# Mutating a minibinder against a Bacillaceae cupin

The target is a cupin domain-containing protein from Bacillaceae, and the sequence used here may be just one domain of it. The binding site spans β-strands and nearby loops, where hydrophobic side chains lie among polar and charged ones.

Target sequence: MYYVPNSYSYHPHNTVPIYRQSVYSTQNYSFFQPMNRQVPVALTDYGGQPFVVNIHQATLRNDTYRTALWTGSQFQITLMSLNKGEDIGLQMFPDIDVFLHVSQGKGLVQMGKDQNHIDFVRKIDPQTAIIVPAGMWNNIVNVGDGPLKLYSIYAPPNHPIGTIYATKEQAYTADGHG

Starting 65-residue minibinder: MPEYLKNYDKRLKKAKKKLAKTKDPELRSALHMLIGIRVYLTPENLDDPDIRKSVEDIFEKIMSQ

Backbone model:
């Protein structure tokens, strides 16, 4: 039985684009740090799909004013980063409950039943949960020296699926919301 | 009432007057921040350095107009 030498053994080097090939064939072992740490979850809207994330780490990695992370039929999760001295802006949602959780920074939450009578104000810091019932006027102010990073849950969903606002100005222009 | 809060209220009154006819949403927001901070402040928490720094930065932003 004859084996014909296979000249393709030097092989085609152009079967896939170089940048796509690195995704499938690269082993990333580090002699000083294990490369078995998870690749960070891309910060994009995963829609209503099954989803598991370290929400604290996703929140810390977000540098946008708002990024929708998961939008389902019943609630929506967004990531937020407020610059030093920035606020969301006083607002009220008549039919939406909002949950927020502080992952980094220092802030104040302001609430009241009337936009002209804010009478509930609390300092917020990491691991603080904030509960804003439907119909409640509210604002969050960054009073720290660095970013205030939060994640939020809107029930029902508030922002368009796939929302990404790099800045507060973009959010205001797009939605009329802070 | 502590002297810091008396001074705060005086400065806030001036800021409200200065901004009475402004439509600038950023200056309106700054004023609302100061109003909210005043609700938060008590004689027991006046020494919070983050709050004090934010107060001064916000007043400076308003009064530099």
């Amino acid at each position: 039985m004859y084996y014909v030498p296979n000249s393709y053994s030097y092989h085609p080097h152009n079967t896939v684009p170089i940048y796509r090939q690195s995704v499938y064939s690269t082993q990333n072992y580090s002699f000083f740090q294990p490369m078995n740490r998870q690749v960070p979850v891309a910060l994009t809207d995963y829609g209503g799909q099954p989803f598991v994330v370290n929400i604290h780490q996703a929140t810390l990695r977000n540098d946008t004013y708002r990024t929708a992370l998961w939008t389902g039929s019943q609630f929506q999760i967004t990531l937020m980063s407020l610059n030093k001295g920035e606020d969301i802006g006083l607002q009220m949602f008549p039919d939406i409950d909002v949950f927020l959780h502080v992952s980094q920074g220092k802030g104040l939450v302001q609430m009241g039943k009337d936009q002209n009578h804010i009478d509930f104000v609390r300092k917020i810091d990491p691991q603080t949960a904030i509960i804003v019932p439907a119909g409640m006027w509210n604002n969050i102010v960054n009073v720290g020296d660095g970013p205030l990073k939060l994640y939020s849950i809107y029930a029902p969903p508030n922002h368009p699926i796939g929302t990404i606002y790099a800045t507060k100005e973009q959010a205001y222009t797009a939605d009329g919301h802070g | 009432m502590p002297e810091y809060l008396k001074n705060y209220d005086k400065r806030l009154k001036k800021a409200k007057k200065k901004l009475a006819k402004t439509k600038d949403p950023e200056l309106r927001s700054a004023l609302h921040m100061l109003i909210g901070i005043r609700v938060y402040l008590t004689p027991e928490n006046l020494d919070d350095p983050d709050i004090r720094k934010s107060v001064e930065d916000i007043f400076e932003k308003i009064m530099s107009q």

Structures and outcomes alike are computed, with each mutation's effect inferred from the predicted interface rather than measured.

The starting binder faces the target with helices 2 and 3 and the loop between them. Its Met33, Ile37, Val39, Tyr40 and Ile51 cover a hydrophobic patch made of target Leu108, Val121, Val141 and Val143. Binder Asp48 and Asp50 form salt bridges with target Lys123 and Lys106, respectively. Each mutant is built on the running best and compared with it.

## S29N, G36V, S54F

This mutant is a better predicted binder than the start. On helix 2, Asn29 keeps the hydrogen bond that serine made to target Asp87. Val36 fills space against target Gln110, Ile118 and Val121, where glycine offered almost no contact. On helix 3, Phe54 gives up serine's hydrogen bond to the backbone of target Val143 and lies across both Val141 and Val143. Extra hydrophobic burial plausibly helps, though no single mutation can be credited. All three are carried forward.

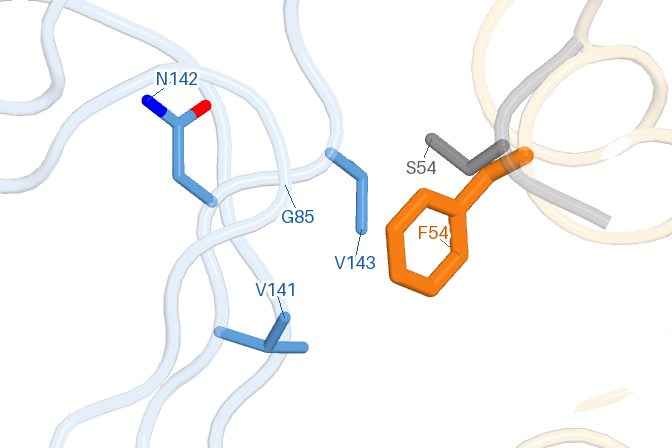
S54F near target Val141 and Val143, with the old side chain in gray, the new one in orange and target residues in blue. Throughout, dashed lines are the polar contacts of just the one model drawn; the discussion ignores those that don't recur across predictions.

## M33Q, I51V, D57E

Computed binding goes up. Binder Gln33 stays against target Val141 and adds a hydrogen bond to Gln110 that methionine did not make. The smaller Val51 keeps target Leu108 but lets go of Val143. Glu57, one methylene longer than aspartate, reaches a new salt bridge with target Lys84. Elsewhere, binder Lys53 pairs with target Asp145 and Phe54 meets Gly85, while Val36 leaves Val121. The added polar links may outweigh the lost packing. This mutant becomes the running best.

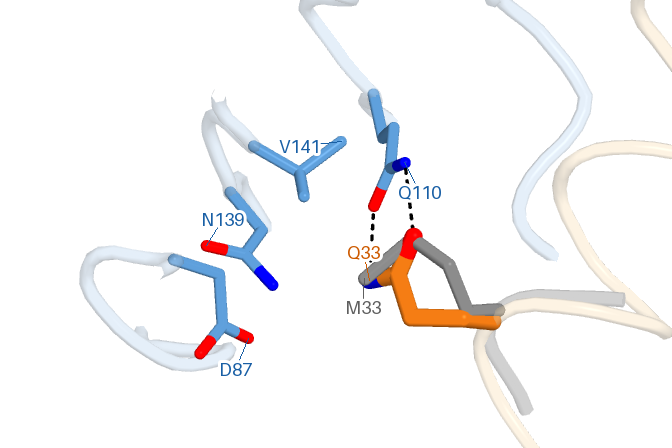
M33Q with target Asp87, Gln110, Asn139 and Val141.

## Q33M, V36Q, F54N

These mutations are predicted to destabilize the complex severely, and no reliable binding mode emerges. Methionine has served at binder position 33 before, so suspicion falls more on the polar replacements for Val36 and Phe54, which covered target Ile118, Val141 and Val143. The running best stands.

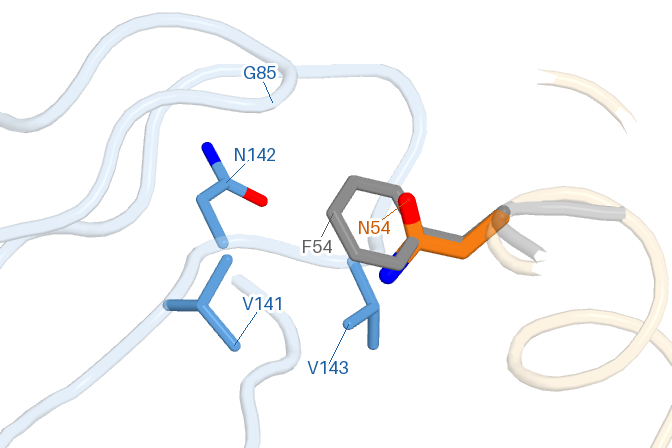
F54N laid onto the earlier design's pose, near target Val141 and Val143.

## N29D, Q33V

The mutant is a far poorer predicted binder and cannot be placed with confidence. Binder Asn29 hydrogen-bonded to target Asp87, and aspartate there would presumably set two negative charges together. Valine at 33 cannot make glutamine's hydrogen bond to target Gln110. Neither mutation is kept.

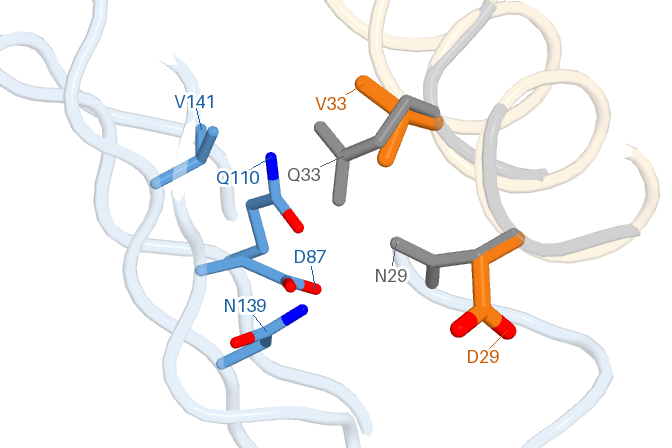
Q33V and N29D laid onto the earlier design's pose, with target Asp87, Gln110 and Val141.

## I37N, V39T, V51L

Computed binding drops sharply. Binder Asn37 trades isoleucine's contact with target Leu108 for a hydrogen bond to Gln110. Thr39 only grazes target Ile118, whereas valine rested on Asp119 and Val121, and Leu51 hardly reaches Leu108. Binder Gln33, Tyr40 and Phe54 lose contacts too. A new hydrogen bond seems poor compensation for uncovering the hydrophobic patch, and the mutant is set aside.

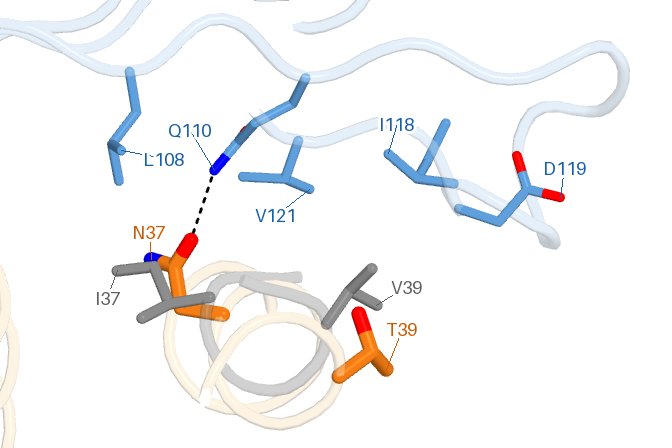
V39T and I37N with target Leu108, Gln110, Ile118, Asp119 and Val121.

## D48Y, F54W

This pair is predicted to be very damaging, and the binder docks differently. In its loop, Tyr48 abandons aspartate's salt bridge with target Lys123, lying along Asp119 to Arg122 and hydrogen-bonding to the Asp119 backbone. Trp54 leaves target Gly85 and Val141 for Lys106, Gly107, Leu108 and Lys123, while retaining Val143. The larger rings find partners, but perhaps do not fit the earlier arrangement. Both are dropped.

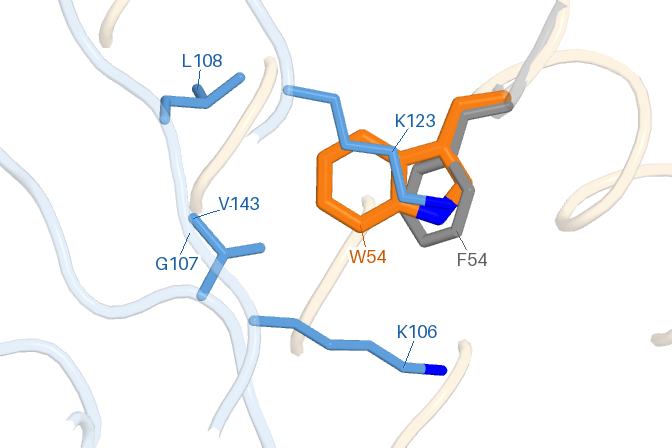
F54W with the old binder laid onto the new pose, near target Lys106, Leu108, Lys123 and Val143.

## Q33R, Y40F, D50Q

Predicted binding falls steeply, leaving the binder's position uncertain. Arginine is longer than the Gln33 that fitted against target Gln110 and Val141. Phenylalanine removes the hydroxyl from binder Tyr40, which spanned target Leu108, Val121 and Lys123. Neutral Gln50 cannot reproduce aspartate's salt bridges to target Lys106 and Lys123. Any of these could matter, and none is adopted.

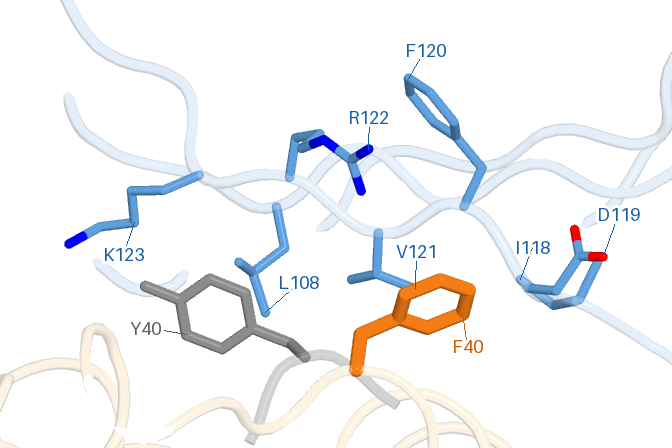
Y40F laid onto the earlier design's pose, with target Leu108, Val121 and Lys123.

## L46K, E60K

The two lysines are predicted to be advantageous. Neither binder position, 46 in the loop or 60 on helix 3, touches the target consistently before or after. The only contact gained is packing between binder Asp50 and target Lys123. A more positive net charge or a subtle change in the loop might contribute, but the contacts do not explain the result. This mutant is the new running best.

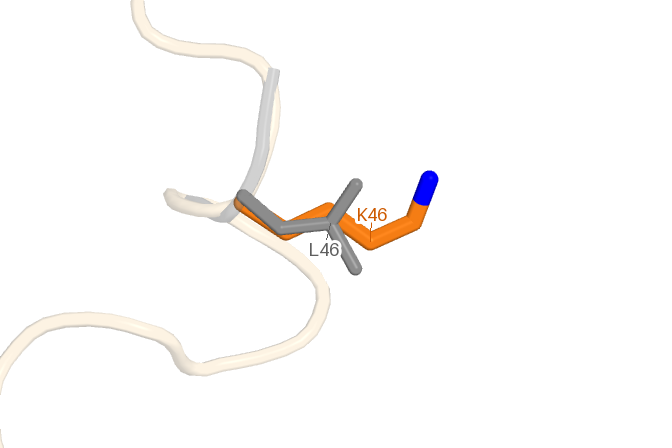
L46K, with no target residue close enough to be drawn.

## H32F, D48E, V51A

Here the complex is predicted to be strongly destabilized, and the binder shifts. Its Phe32 settles against target Leu90 and Ile118, where histidine only brushed Leu90 and Gln115. However, Glu48 loses the salt bridge to target Lys123 despite keeping the charge, and the short Ala51 no longer reaches Leu108. The bridge from binder Glu57 to target Lys84 also breaks. Any benefit from the new ring appears outweighed, so the running best is unchanged.

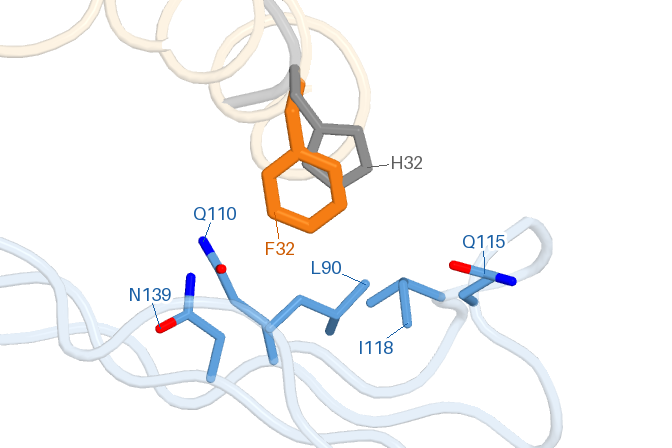
H32F with target Leu90, Gln115 and Ile118.

## Y40F, D50G

The result is a much poorer predicted binder, with no trustworthy docking. Glycine removes the binder carboxylate that paired with target Lys106 and Lys123, and it may also loosen helix 3. Phe40 lacks tyrosine's hydroxyl, but both of its appearances coincide with loss of Asp50, so its own effect is unknown. The pair is discarded.

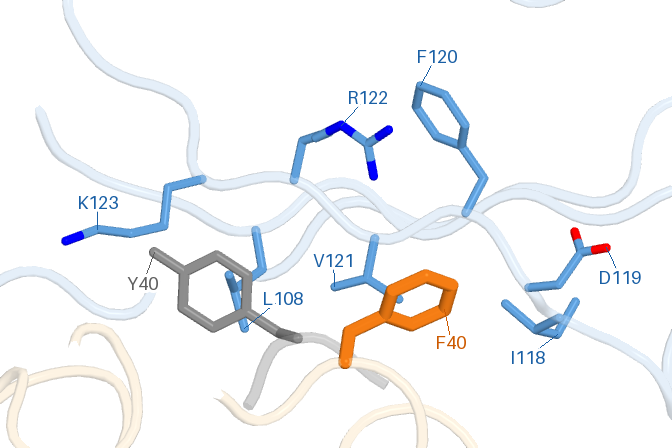
Y40F with target Leu108, Val121 and Lys123.

## N29L, V39H

Computed binding goes down substantially. Binder Leu29 cannot hydrogen-bond to target Asp87 as asparagine did, and it finds no other lasting partner. His39 still lies against target Asp119 and Val121, as valine did. Further away, binder Gln33 leaves target Val141 and Glu57 parts from Lys84. The missing hydrogen bond is a plausible cause, although histidine's bulk may also disturb the fit. Neither mutation carries forward.

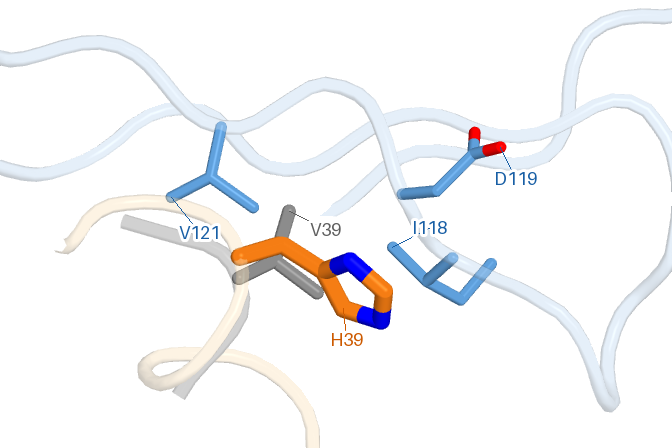
V39H with target Ile118, Asp119 and Val121.

## V51L, K53I

These helix 3 mutations are predicted to be highly damaging. Leu51 again makes only marginal contact with target Leu108, which valine covered. Ile53 relieves the like-charge approach of lysine to target Lys84, but forfeits the salt bridge with Asp145. On helix 2, Ile37 and Val39 lose their packing as well, suggesting that the disturbance spreads across the interface. The running best stays.

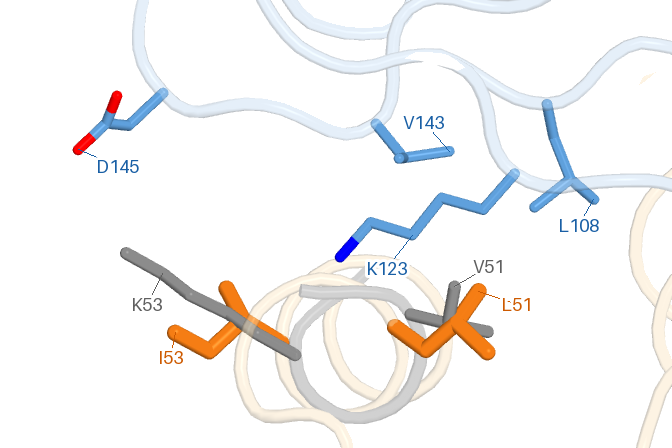
V51L and K53I with target Leu108, Lys123, Val143 and Asp145.

## V39A, V51I, E57D

This mutant is a markedly poorer predicted binder. Binder Ile51 keeps target Leu108 and regains Val143, but the two shortened side chains lose their partners. Ala39 falls away from target Asp119 and Val121, and Asp57 no longer bridges to Lys84. Binder Lys53 also separates from target Asp145. Reach seems to matter even when chemical character is preserved. The mutant is not kept.

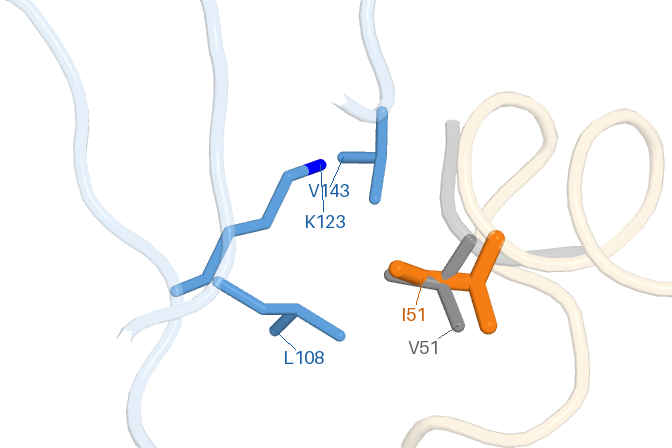
V51I with target Leu108, Lys123 and Val143.

## Q33N, D48W, K53N

A large fall in computed binding follows. Binder Asn33, shorter than glutamine, loses the hydrogen bond to target Gln110 and only skims Val141. Trp48 leans on target Leu108 and Lys123 in place of a salt bridge, and Asn53 gives up lysine's pairing with Asp145. Binder His32 gains a hydrogen bond to target Gln110, apparently too little to offset these losses. All three mutations are left behind.

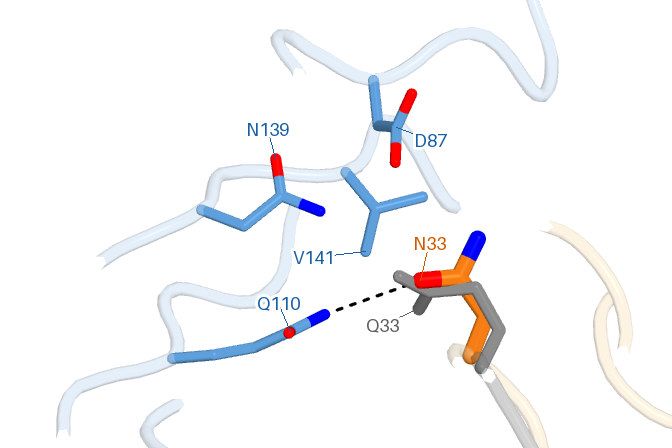
Q33N with target Asp87, Gln110, Asn139 and Val141.

## V39A, D48E, F54N

The combination is predicted to destabilize the complex greatly, and the binder finds no well-defined placement. The replaced residues held separate parts of the target: Val39 at Asp119 and Val121, Asp48 at Lys123, and Phe54 at Gly85, Val141 and Val143. Weakening all three anchors probably leaves too little to orient the helices. The running best is retained.

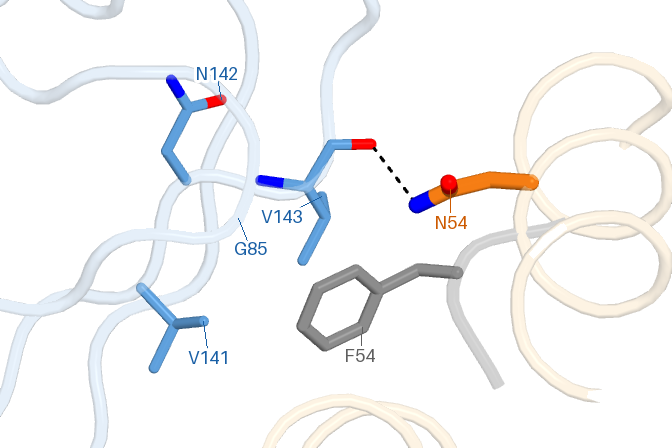
F54N with target Gly85, Val141, Asn142 and Val143.

## N29S, V36G, F54V

Computed binding is far lower. Binder Ser29 preserves the hydrogen bond to target Asp87, but Gly36 scarcely meets the Gln110 and Ile118 that valine covered. Val54 holds only target Val143, losing Gly85 and Val141. Binder Gln33 switches its hydrogen bond from target Gln110 to Asp87, and Val51 leaves Leu108. Lost bulk at 36 and 54 looks the likelier cause, and the mutant is dropped.

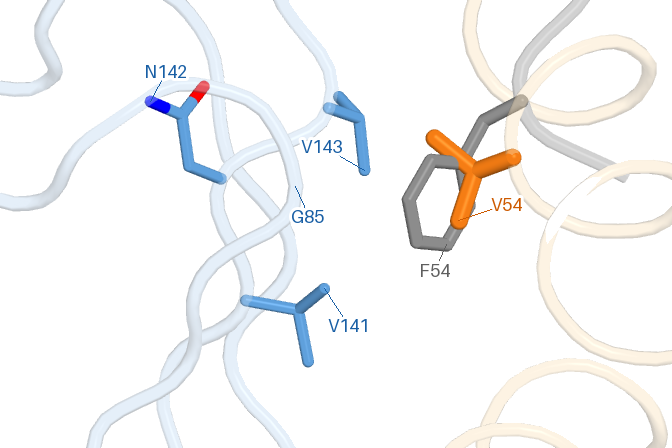
F54V with target Gly85, Val141, Asn142 and Val143.

## Y40L, D50S, F54V

The mutant is a much weaker predicted binder, and it slides on the target. Its Leu40 keeps target Leu108 and Val121 but exchanges Lys123 for Gln110. Ser50 replaces aspartate's salt bridges with a hydrogen bond to the target Val143 backbone, while Val54 touches Lys84 and Val143 without covering Val141. Binder Asn29 and Gln33 lose their hydrogen bonds, perhaps because the smaller side chains no longer hold the helices in register. Nothing is carried forward.

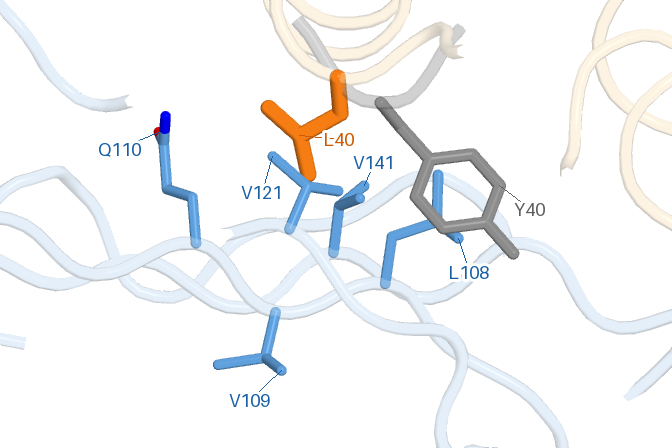
Y40L with the old binder laid onto the new pose, near target Leu108, Gln110 and Val121.

## V36A, F54V

Trimming these two side chains is predicted to be severely damaging. Binder Ala36 keeps target Gln110 but loses Ile118, and Val54 retains only Val143 of phenylalanine's partners. The binder's polar links to target Gln110 and Lys84 also vanish. Since both replacements are still hydrophobic, size and shape appear to matter at one or both positions. The running best holds.

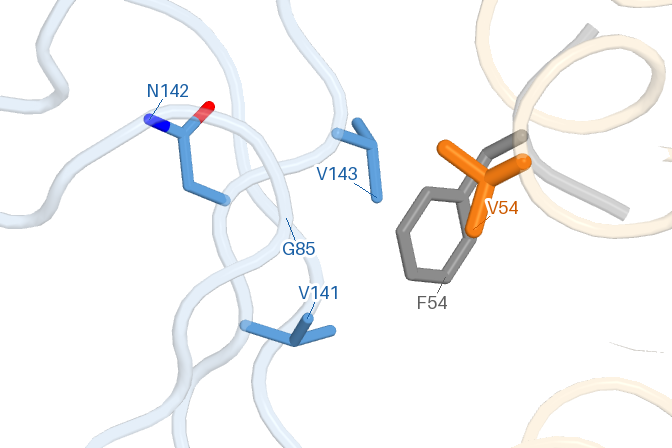
F54V beside target Gly85, Val141 and Val143.

## What this target wants from a binder

The best design overall is the L46K, E60K mutant, which also carries S29N, M33Q, G36V, I51V, S54F and D57E. It is a far better predicted binder than the start, with a confidently modelled interface.

Final sequence: MPEYLKNYDKRLKKAKKKLAKTKDPELRNALHQLIVIRVYLTPENKDDPDVRKFVEEIFKKIMSQ

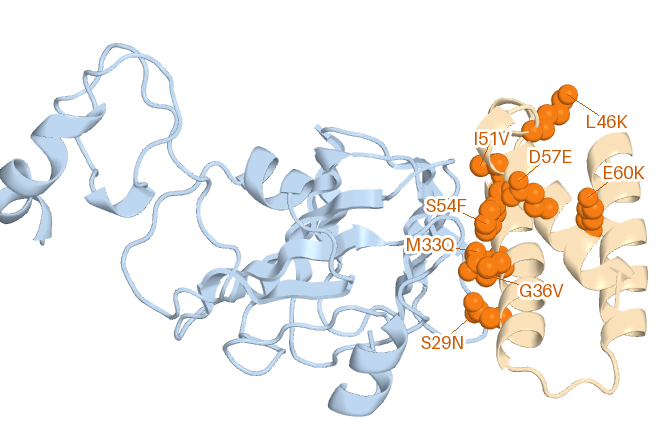
The final complex, with the target in pale blue, the binder in pale orange and side chains that differ from the start as orange spheres.

Every mutant combined several mutations, so preferences at single positions remain inferences. The predictions favor a well-filled hydrophobic center. Binder Ile37, Tyr40 and Val51 cover target Leu108, Val39 and Tyr40 cover Val121, and Val36 reaches Ile118. The ring of binder Phe54 spans target Gly85, Val141 and Val143.

Around that center, they favor polar side chains of the right length and charge. A neutral hydrogen-bond donor at binder position 29 meets target Asp87, and glutamine at 33 reaches Gln110. Binder Asp48 and Asp50 pair with target Lys123, with Asp50 also holding Lys106, while Glu57 pairs with Lys84 and Lys53 with Asp145. Lysines at binder positions 46 and 60 are favored as a pair for reasons that remain unclear.

The predictions argue against shrinking the hydrophobic anchors or making them polar, placing an acid opposite target Asp87, and removing the binder's salt-bridging charges. Large aromatics at binder position 48, tryptophan at 54 and leucine at 51 appear only in much poorer predicted binders. Even conservative swaps such as D48E, E57D and Q33N call for caution, since each comes with the loss of a salt bridge or hydrogen bond in the modelled complex.